Biochemist: The target is a HEAT repeat domain-containing protein from a Gammaproteobacteria bacterium: MNREEMFMQLMAVARETPETRRQLVTILSQEAFHRQSLLGTLLEDLRMRGAPVEFIECIGFLRDDDTAARALELLRG

The starting design is an antibody Fv: VH: QVQLQQSGAELMKPGASVKISCKATGYSLSVGSIAWVKQRPGHGLEWIGEIRQLLDLINYNEKFKGKATFTADTSSNTAYMQLSSLTSEDSAVYYCARKHDYYHTLDYWGQGTTLTVSS VL: DIQMTQTTSSLSASLGDRVTISCRASQDISNYLNWYQQKPDGTVKLLIYYTDKLRSGVPSRFSGSGSGTDYSLTISNLEQEDIATYFCQQDLRLPLTFGGGTKLEIK

The predicted pose of the binder on its target:
């Protein structure tokens, strides 16, 4: 599965999961420095819970500013 | 310079509840997280759990579910841990600690709060 | 849960000595291993994270090593201020777990 397919799958899962959607919107609404720190916390929590590597990788795409902006638009709309 | 100031020692009776506070300076709880640790002689250090209020992310060690409850007040920049239905097993020193923003380690610790539960 | 074992609960050494404190995990923890120092007054400080990364401000006489299930903290040229109890801790998986501690005393 390529990066674009993984990203769109993440967006679909997040839109169907209210708590995940809210967490991501909260993180993605922050200025870049705080966004990076909050994403780091979420990624660490997922790692420590043993989440699938592909899911962790997908969340990690949101460190990129353009990807983050796109995700925020999709999750609010 | 991060500092975590905990509330003072508590002497409690079995069955009561207690709330230990952890006031942060130099570190904002609006975007940060606090962990809680129990220390009893013979049992070493036990991670109770952690809270990051902004994300509603609260992790409890299964051993402490139903015993410990975490909250945070971002307006006063203070984290709280409530311990319910106290027993002598709850007598310990309790620490709060911040998780480092980048490495997520427990890099600054409060001074500890001694709880004594006696009949 | 990942169990962390420090088989030596108490260690006596002389000033200037080199001491090594051991820590073993019940399974591979992929270097997700931290070391904490607790002074006699109860003050706790992070010394080393991710096996061998020295926290800023910690004296270079402290070093960490290891991999897999076996990890060590080494203090070279032991000083009076190093009297403390040392704890290892894993952060690979929840719940986070600590070793039982090694109390370092001066002869």
């Amino acid at each position: 599965m390529n990066r674009e397919e993984m990203f769109m799958q993440l967006m679909a899962v997040a839109r169907e999961t209210p708590e995940t959607r809210r967490q991501l919107v909260t993180i993605l609404s922050q200025e870049a420095f705080h966004r990076q720190s909050l994403l780091g916390t979420l990624l660490e929590d997922l790692r420590m819970r043993g989440a699938p590597v592909e899911f962790i990788e997908c969340i990690g795409f949101l460190r990129d500013d353009d990807t983050a902006a796109r995700a925020l638009e999709l999750l609010r709309g | 310079q991060v500092q975590l100031q905990q509330s003072g020692a508590e002497l409690m009776k079995p069955g009561a509840s207690v709330k230990i506070s952890c006031k942060a300076t130099g570190y904002s709880l609006s975007v940060g997280s606090i962990a809680w640790v129990k220390q009893r002689p013979g049992h070493g250090l036990e991670w109770i759990g952690e809270i990051r209020q902004l994300l509603d992310l609260i992790n409890y060690n299964e051993k402490f579910k139903g015993k410990a409850t975490f909250t945070a007040d971002t307006s006063s920049n203070t984290a709280y841990m409530q311990l319910s239905s106290l027993t002598s097993e709850d007598s310990a020193v309790y620490y709060c600690a911040r998780k480092h923003d980048y490495y997520h380690t427990l890099d600054y610790w409060g001074q500890g709060t001694t709880l004594t539960v006696s009949s | 849960d990942i169990q962390m074992t420090q088989t030596t609960s108490s260690l006596s050494a002389s000033l200037g000595d080199r001491v090594t404190i051991s820590c073993r995990a019940s399974q591979d923890i992929s270097n997700y291993l931290n070391w904490y120092q607790q002074k006699p007054d109860g003050t706790v400080k992070l010394l080393i994270y991710y096996t061998d990364k020295l926290r800023s401000g910690v004296p270079s006489r402290f070093s960490g090593s290891g991999s897999g299930t076996d990890y060590s903290l080494t203090i070279s040229n032991l000083e009076q201020e190093d009297i403390a109890t040392y704890f290892c801790q894993q952060d690979l998986r929840l719940p986070l777990t600590f070793g039982g501690g090694t109390k370092l005393e001066i002869k």

How does it sit on the target?

Structural biologist: Its placement is uncertain. All structures and binding effects here are computed, not measured. HC and LC denote the binder's heavy and light chains, each numbered sequentially.

Biochemist: The first trial is HC L57Y, in CDR-H2. What is the predicted effect on binding?

Structural biologist: Decline. Neither the leucine nor the larger tyrosine gives a reliable pose, so contacts cannot say why. The starting design remains the incumbent, our best so far.

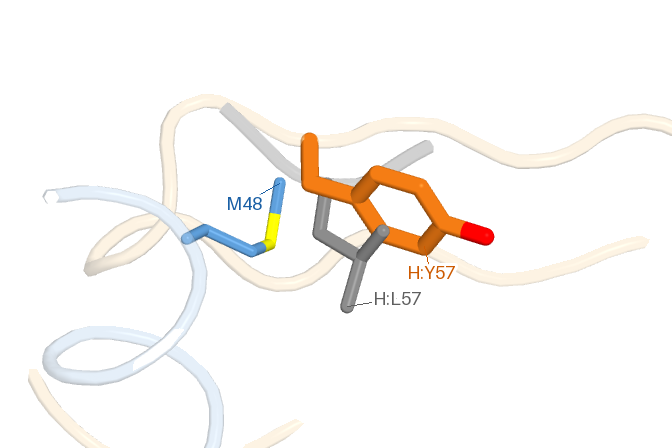
HC L57Y near target M48, with the old binder overlaid on the new pose, the old side chain gray, the new orange and target residues blue. Here and below, any dashes link polar atoms that lie close in one sampled model; the text counts only contacts that most of the models share.

Biochemist: Is HC L55P, in the same loop, a gain-of-affinity replacement?

Structural biologist: No, it reduces predicted affinity. Proline may constrain the loop unfavorably, but placement stays too uncertain to tell.

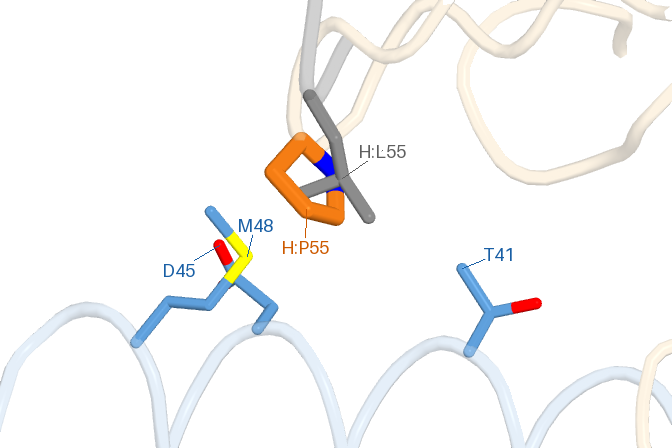
HC L55P near target T41, D45 and M48, with the old binder overlaid.

Biochemist: Is HC R52Y, also in CDR-H2, tolerated without loss of affinity?

Structural biologist: Yes, with modelled affinity about unchanged. The tyrosine rests against target T41, but the incumbent stays.

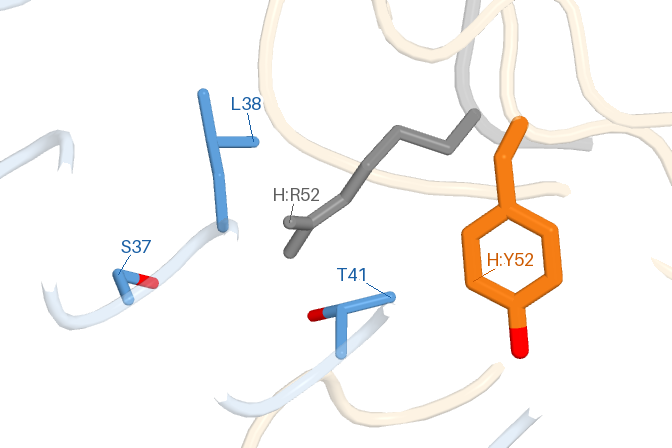
HC R52Y beside target S37, L38 and T41.

Biochemist: Compare HC H104N, in CDR-H3, with the incumbent: which is expected to bind more tightly?

Structural biologist: The incumbent. A small amide replaces the ring, but neither version has a dependable pose to explain the loss.

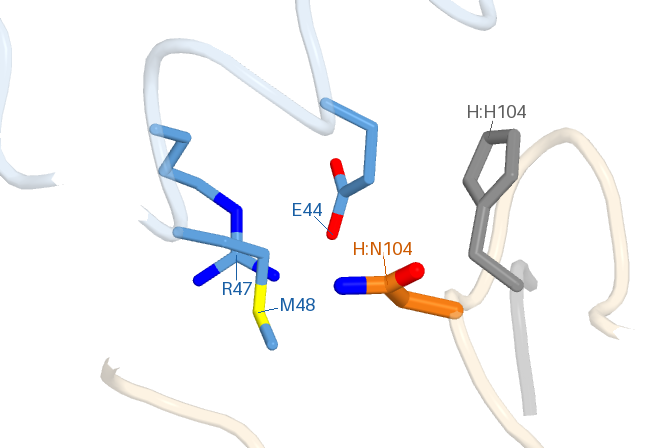
HC H104N near target E44, R47 and M48, with the old binder overlaid.

Biochemist: How would you sum up the predicted effect of HC R52H?

Structural biologist: Improvement, and a large one, making this the incumbent. The previously unsettled binder now has histidine against target T41. Tyrosine reaches that residue too, so histidine's compactness may suit this helix better than either a bigger ring or a long, charged arginine.

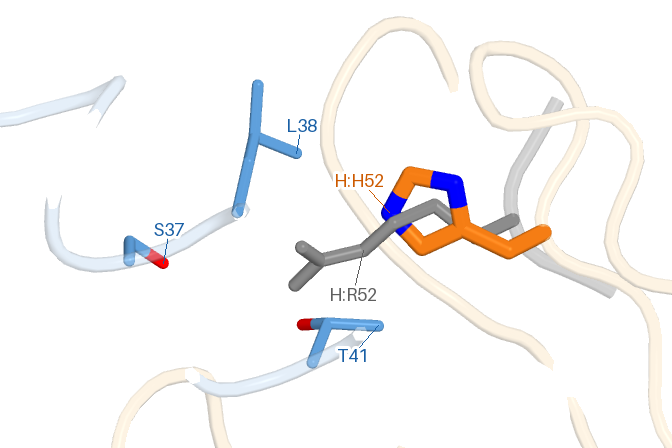
HC R52H beside target S37, L38 and T41.

Biochemist: Does HC L55V gain affinity?

Structural biologist: No, computed affinity falls. Leucine lies against target I27, L38 and T41, with a backbone hydrogen bond to target Q23. Valine loses T41 and keeps the rest, suggesting it is too short. A new backbone hydrogen bond from HC S30 to target H34 does not compensate.

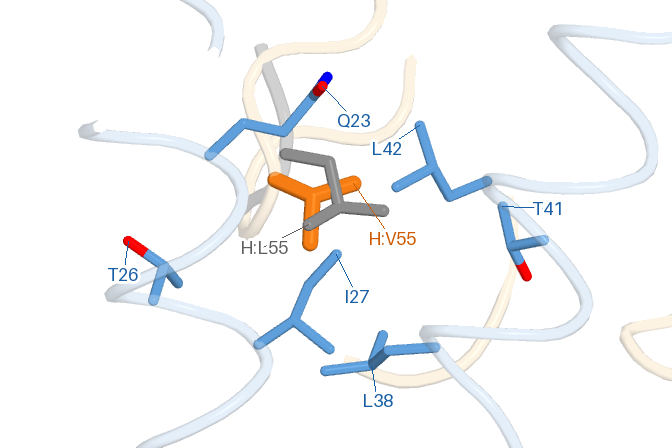
HC L55V among target Q23, I27, L38 and T41.

Biochemist: Is LC D91Q, in CDR-L3, tolerated?

Structural biologist: Yes, and predicted affinity even improves, so it joins the incumbent. The backbone hydrogen bond to target R47 persists, and glutamine adds a hydrogen bond to target E44. Removing a negative charge near that glutamate probably helps too.

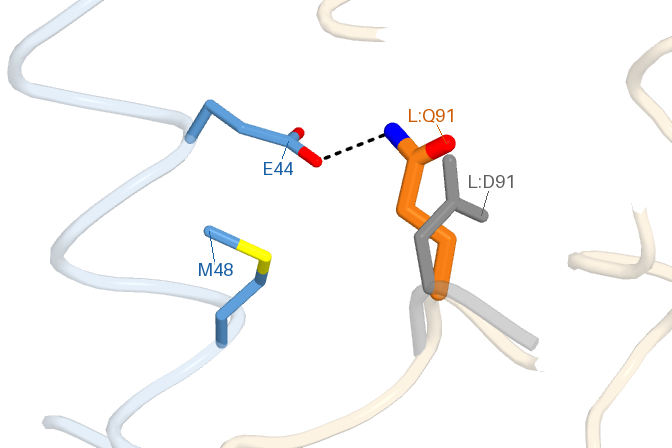
LC D91Q beside target E44 and M48.

Biochemist: Which should bind more tightly, the neighboring LC L92R variant or the incumbent?

Structural biologist: Neither; the predictions look equivalent. Both residues hydrogen-bond to target R47 through their backbone. Arginine puts a positive charge near R47 without apparent net cost, but leucine stays.

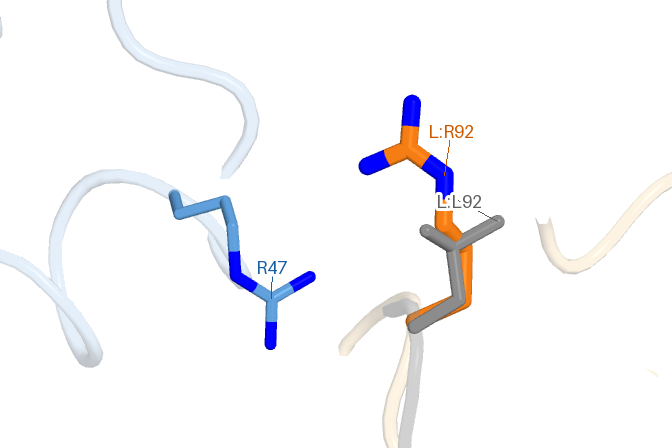
LC L92R beside target R47.

Biochemist: What is the modelled consequence of HC H100N with HC H104F, both in CDR-H3?

Structural biologist: Essentially none, so neither is kept. HC position 100 has no lasting target contact either way. At HC 104, phenylalanine retains histidine's contacts with target T41 and E44 and adds G40, without improving the pair.

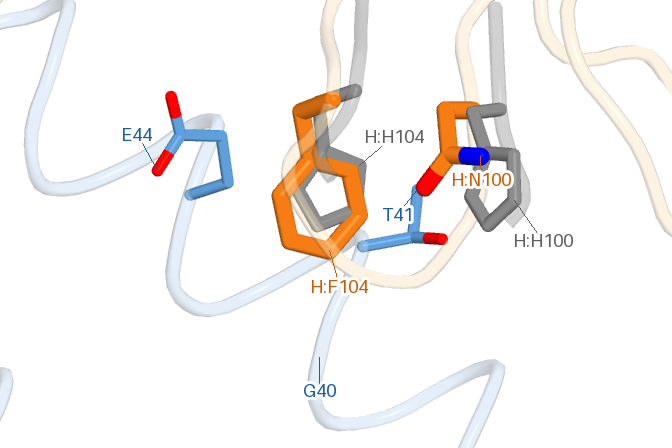
HC H100N and H104F with target G40, T41 and E44.

Biochemist: Does combining HC L57I with HC Y103N raise affinity?

Structural biologist: Yes, predicted affinity improves, and both enter the incumbent. At HC 57, leucine touches target L42 and D45, while isoleucine keeps only D45. HC 103, in CDR-H3, makes no consistent contact before or after. The contacts don't explain the gain, and neither replacement can be credited alone.

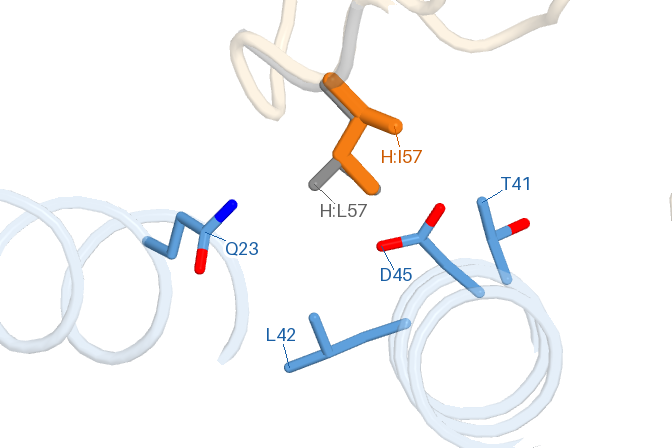
HC L57I near target T41, L42 and D45.

Biochemist: Can CDR-H2 take HC D56E without losing affinity?

Structural biologist: Yes, computed affinity is about level, and the incumbent stands. Aspartate has no regular partner, whereas the longer glutamate forms a salt bridge with target R22. The cost of shedding water may offset that attraction.

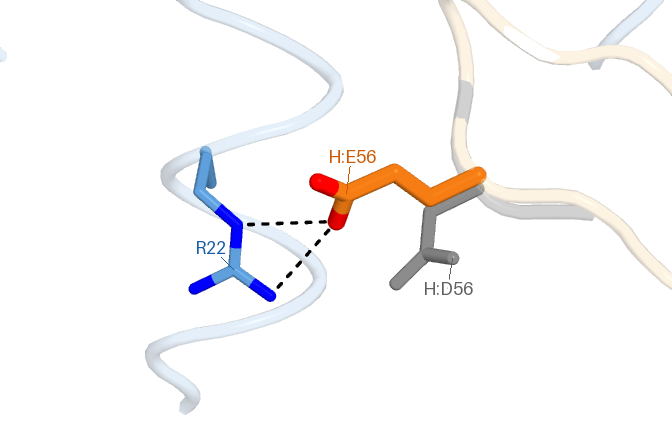
HC D56E beside target R22.

Biochemist: Between HC S28D, in CDR-H1, and the incumbent, which is the tighter binder?

Structural biologist: Neither, by prediction, so serine stays. Neither residue engages the target steadily, which may be why the added charge matters little.

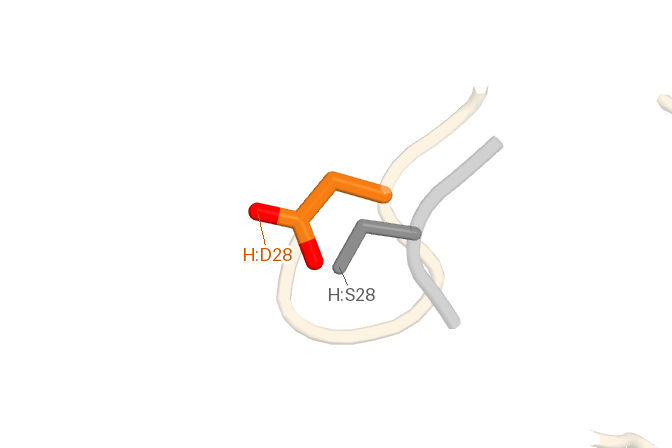
HC S28D, with no target residue close enough to draw.

Biochemist: Briefly, what is the expected effect of HC L55W on binding?

Structural biologist: A steep decline. Tryptophan keeps leucine's contacts, adds packing against target Q23 and L42, and hydrogen-bonds to the backbone of target L38. HC V31 also meets L38, while HC L54 loses target T26. The bulky ring may displace the loop despite the added contacts. With proline and valine also faring worse, leucine's size and shape seem to matter.

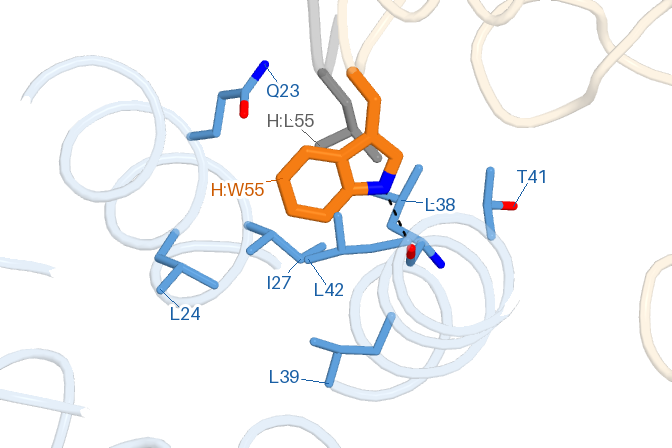
HC L55W among target Q23, I27, L38, T41 and L42.

Biochemist: Is there an affinity gain from HC S33T together with LC L92R?

Structural biologist: No, predicted affinity is about unchanged, and neither is adopted. In CDR-H1, serine and threonine alike only graze target T41. The LC arginine again keeps the backbone hydrogen bond to target R47 while bringing like charges close.

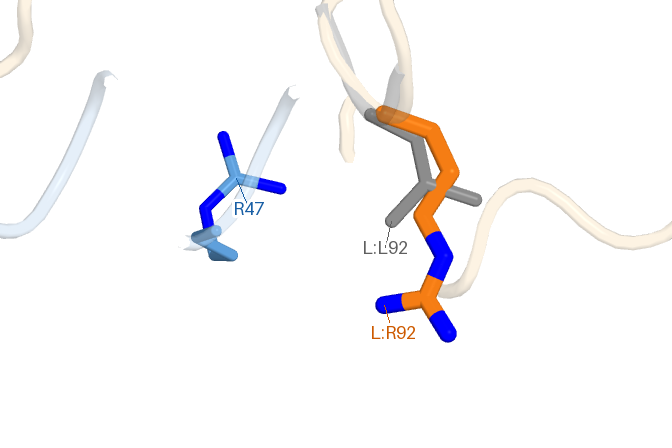
LC L92R, from the paired trial, beside target R47.

Biochemist: Is LC L92R alone tolerated in the present incumbent?

Structural biologist: Yes, with modelled affinity much the same, so leucine remains. The hydrogen bond to target R47 survives the nearby positive charge, presumably because it uses the backbone.

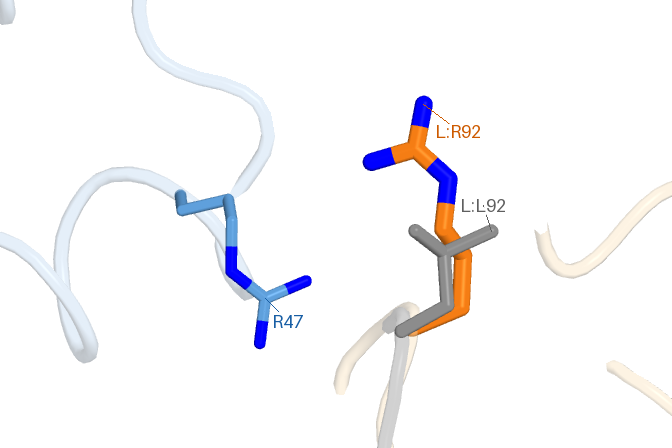
LC L92R alone, beside target R47.

Biochemist: Which design comes out best overall?

Structural biologist: The one carrying HC R52H, L57I and Y103N with LC D91Q. It has a confidently modelled interface and is predicted to bind far better than the start: VH: QVQLQQSGAELMKPGASVKISCKATGYSLSVGSIAWVKQRPGHGLEWIGEIHQLLDIINYNEKFKGKATFTADTSSNTAYMQLSSLTSEDSAVYYCARKHDYNHTLDYWGQGTTLTVSS VL: DIQMTQTTSSLSASLGDRVTISCRASQDISNYLNWYQQKPDGTVKLLIYYTDKLRSGVPSRFSGSGSGTDYSLTISNLEQEDIATYFCQQQLRLPLTFGGGTKLEIK

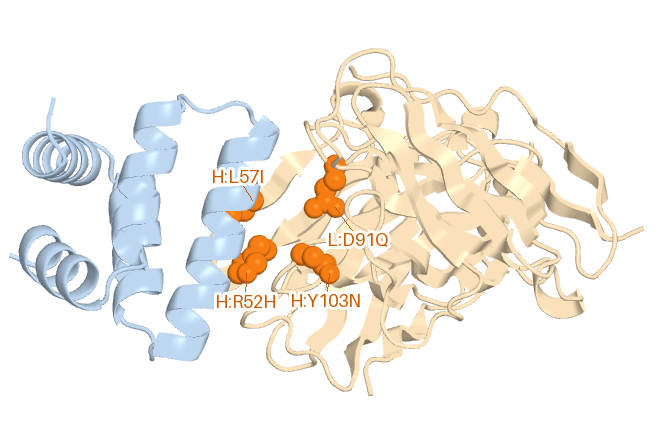
The final complex, with the target pale blue, the binder pale orange and the side chains that differ from the start as orange spheres.

Biochemist: What does this target want from a binder?

Structural biologist: The predictions favor moderately sized CDR-H2 side chains against its helices: histidine at HC 52 on target T41, and leucine at HC 55 on target I27, L38 and T41. Hydrophobic HC L54 covers target T26 and L38. HC I57 rests on target D45, to which HC N59 hydrogen-bonds, and the HC H104 ring meets target G40 and E44.

They also favor a neutral hydrogen-bonding partner for target E44, glutamine, at LC 91. LC Y32 and LC 91 to 93 surround target R47, often through hydrogen bonds involving backbone, while LC L94 lies against target M48 and R49.

They argue against proline, valine or tryptophan at HC 55, arginine or tyrosine at HC 52, and aspartate at LC 91. Tyrosine at HC 57 and asparagine at HC 104 also fare worse, though only in the uncertain starting design. An extra contact or peripheral salt bridge does not by itself promise better predicted binding.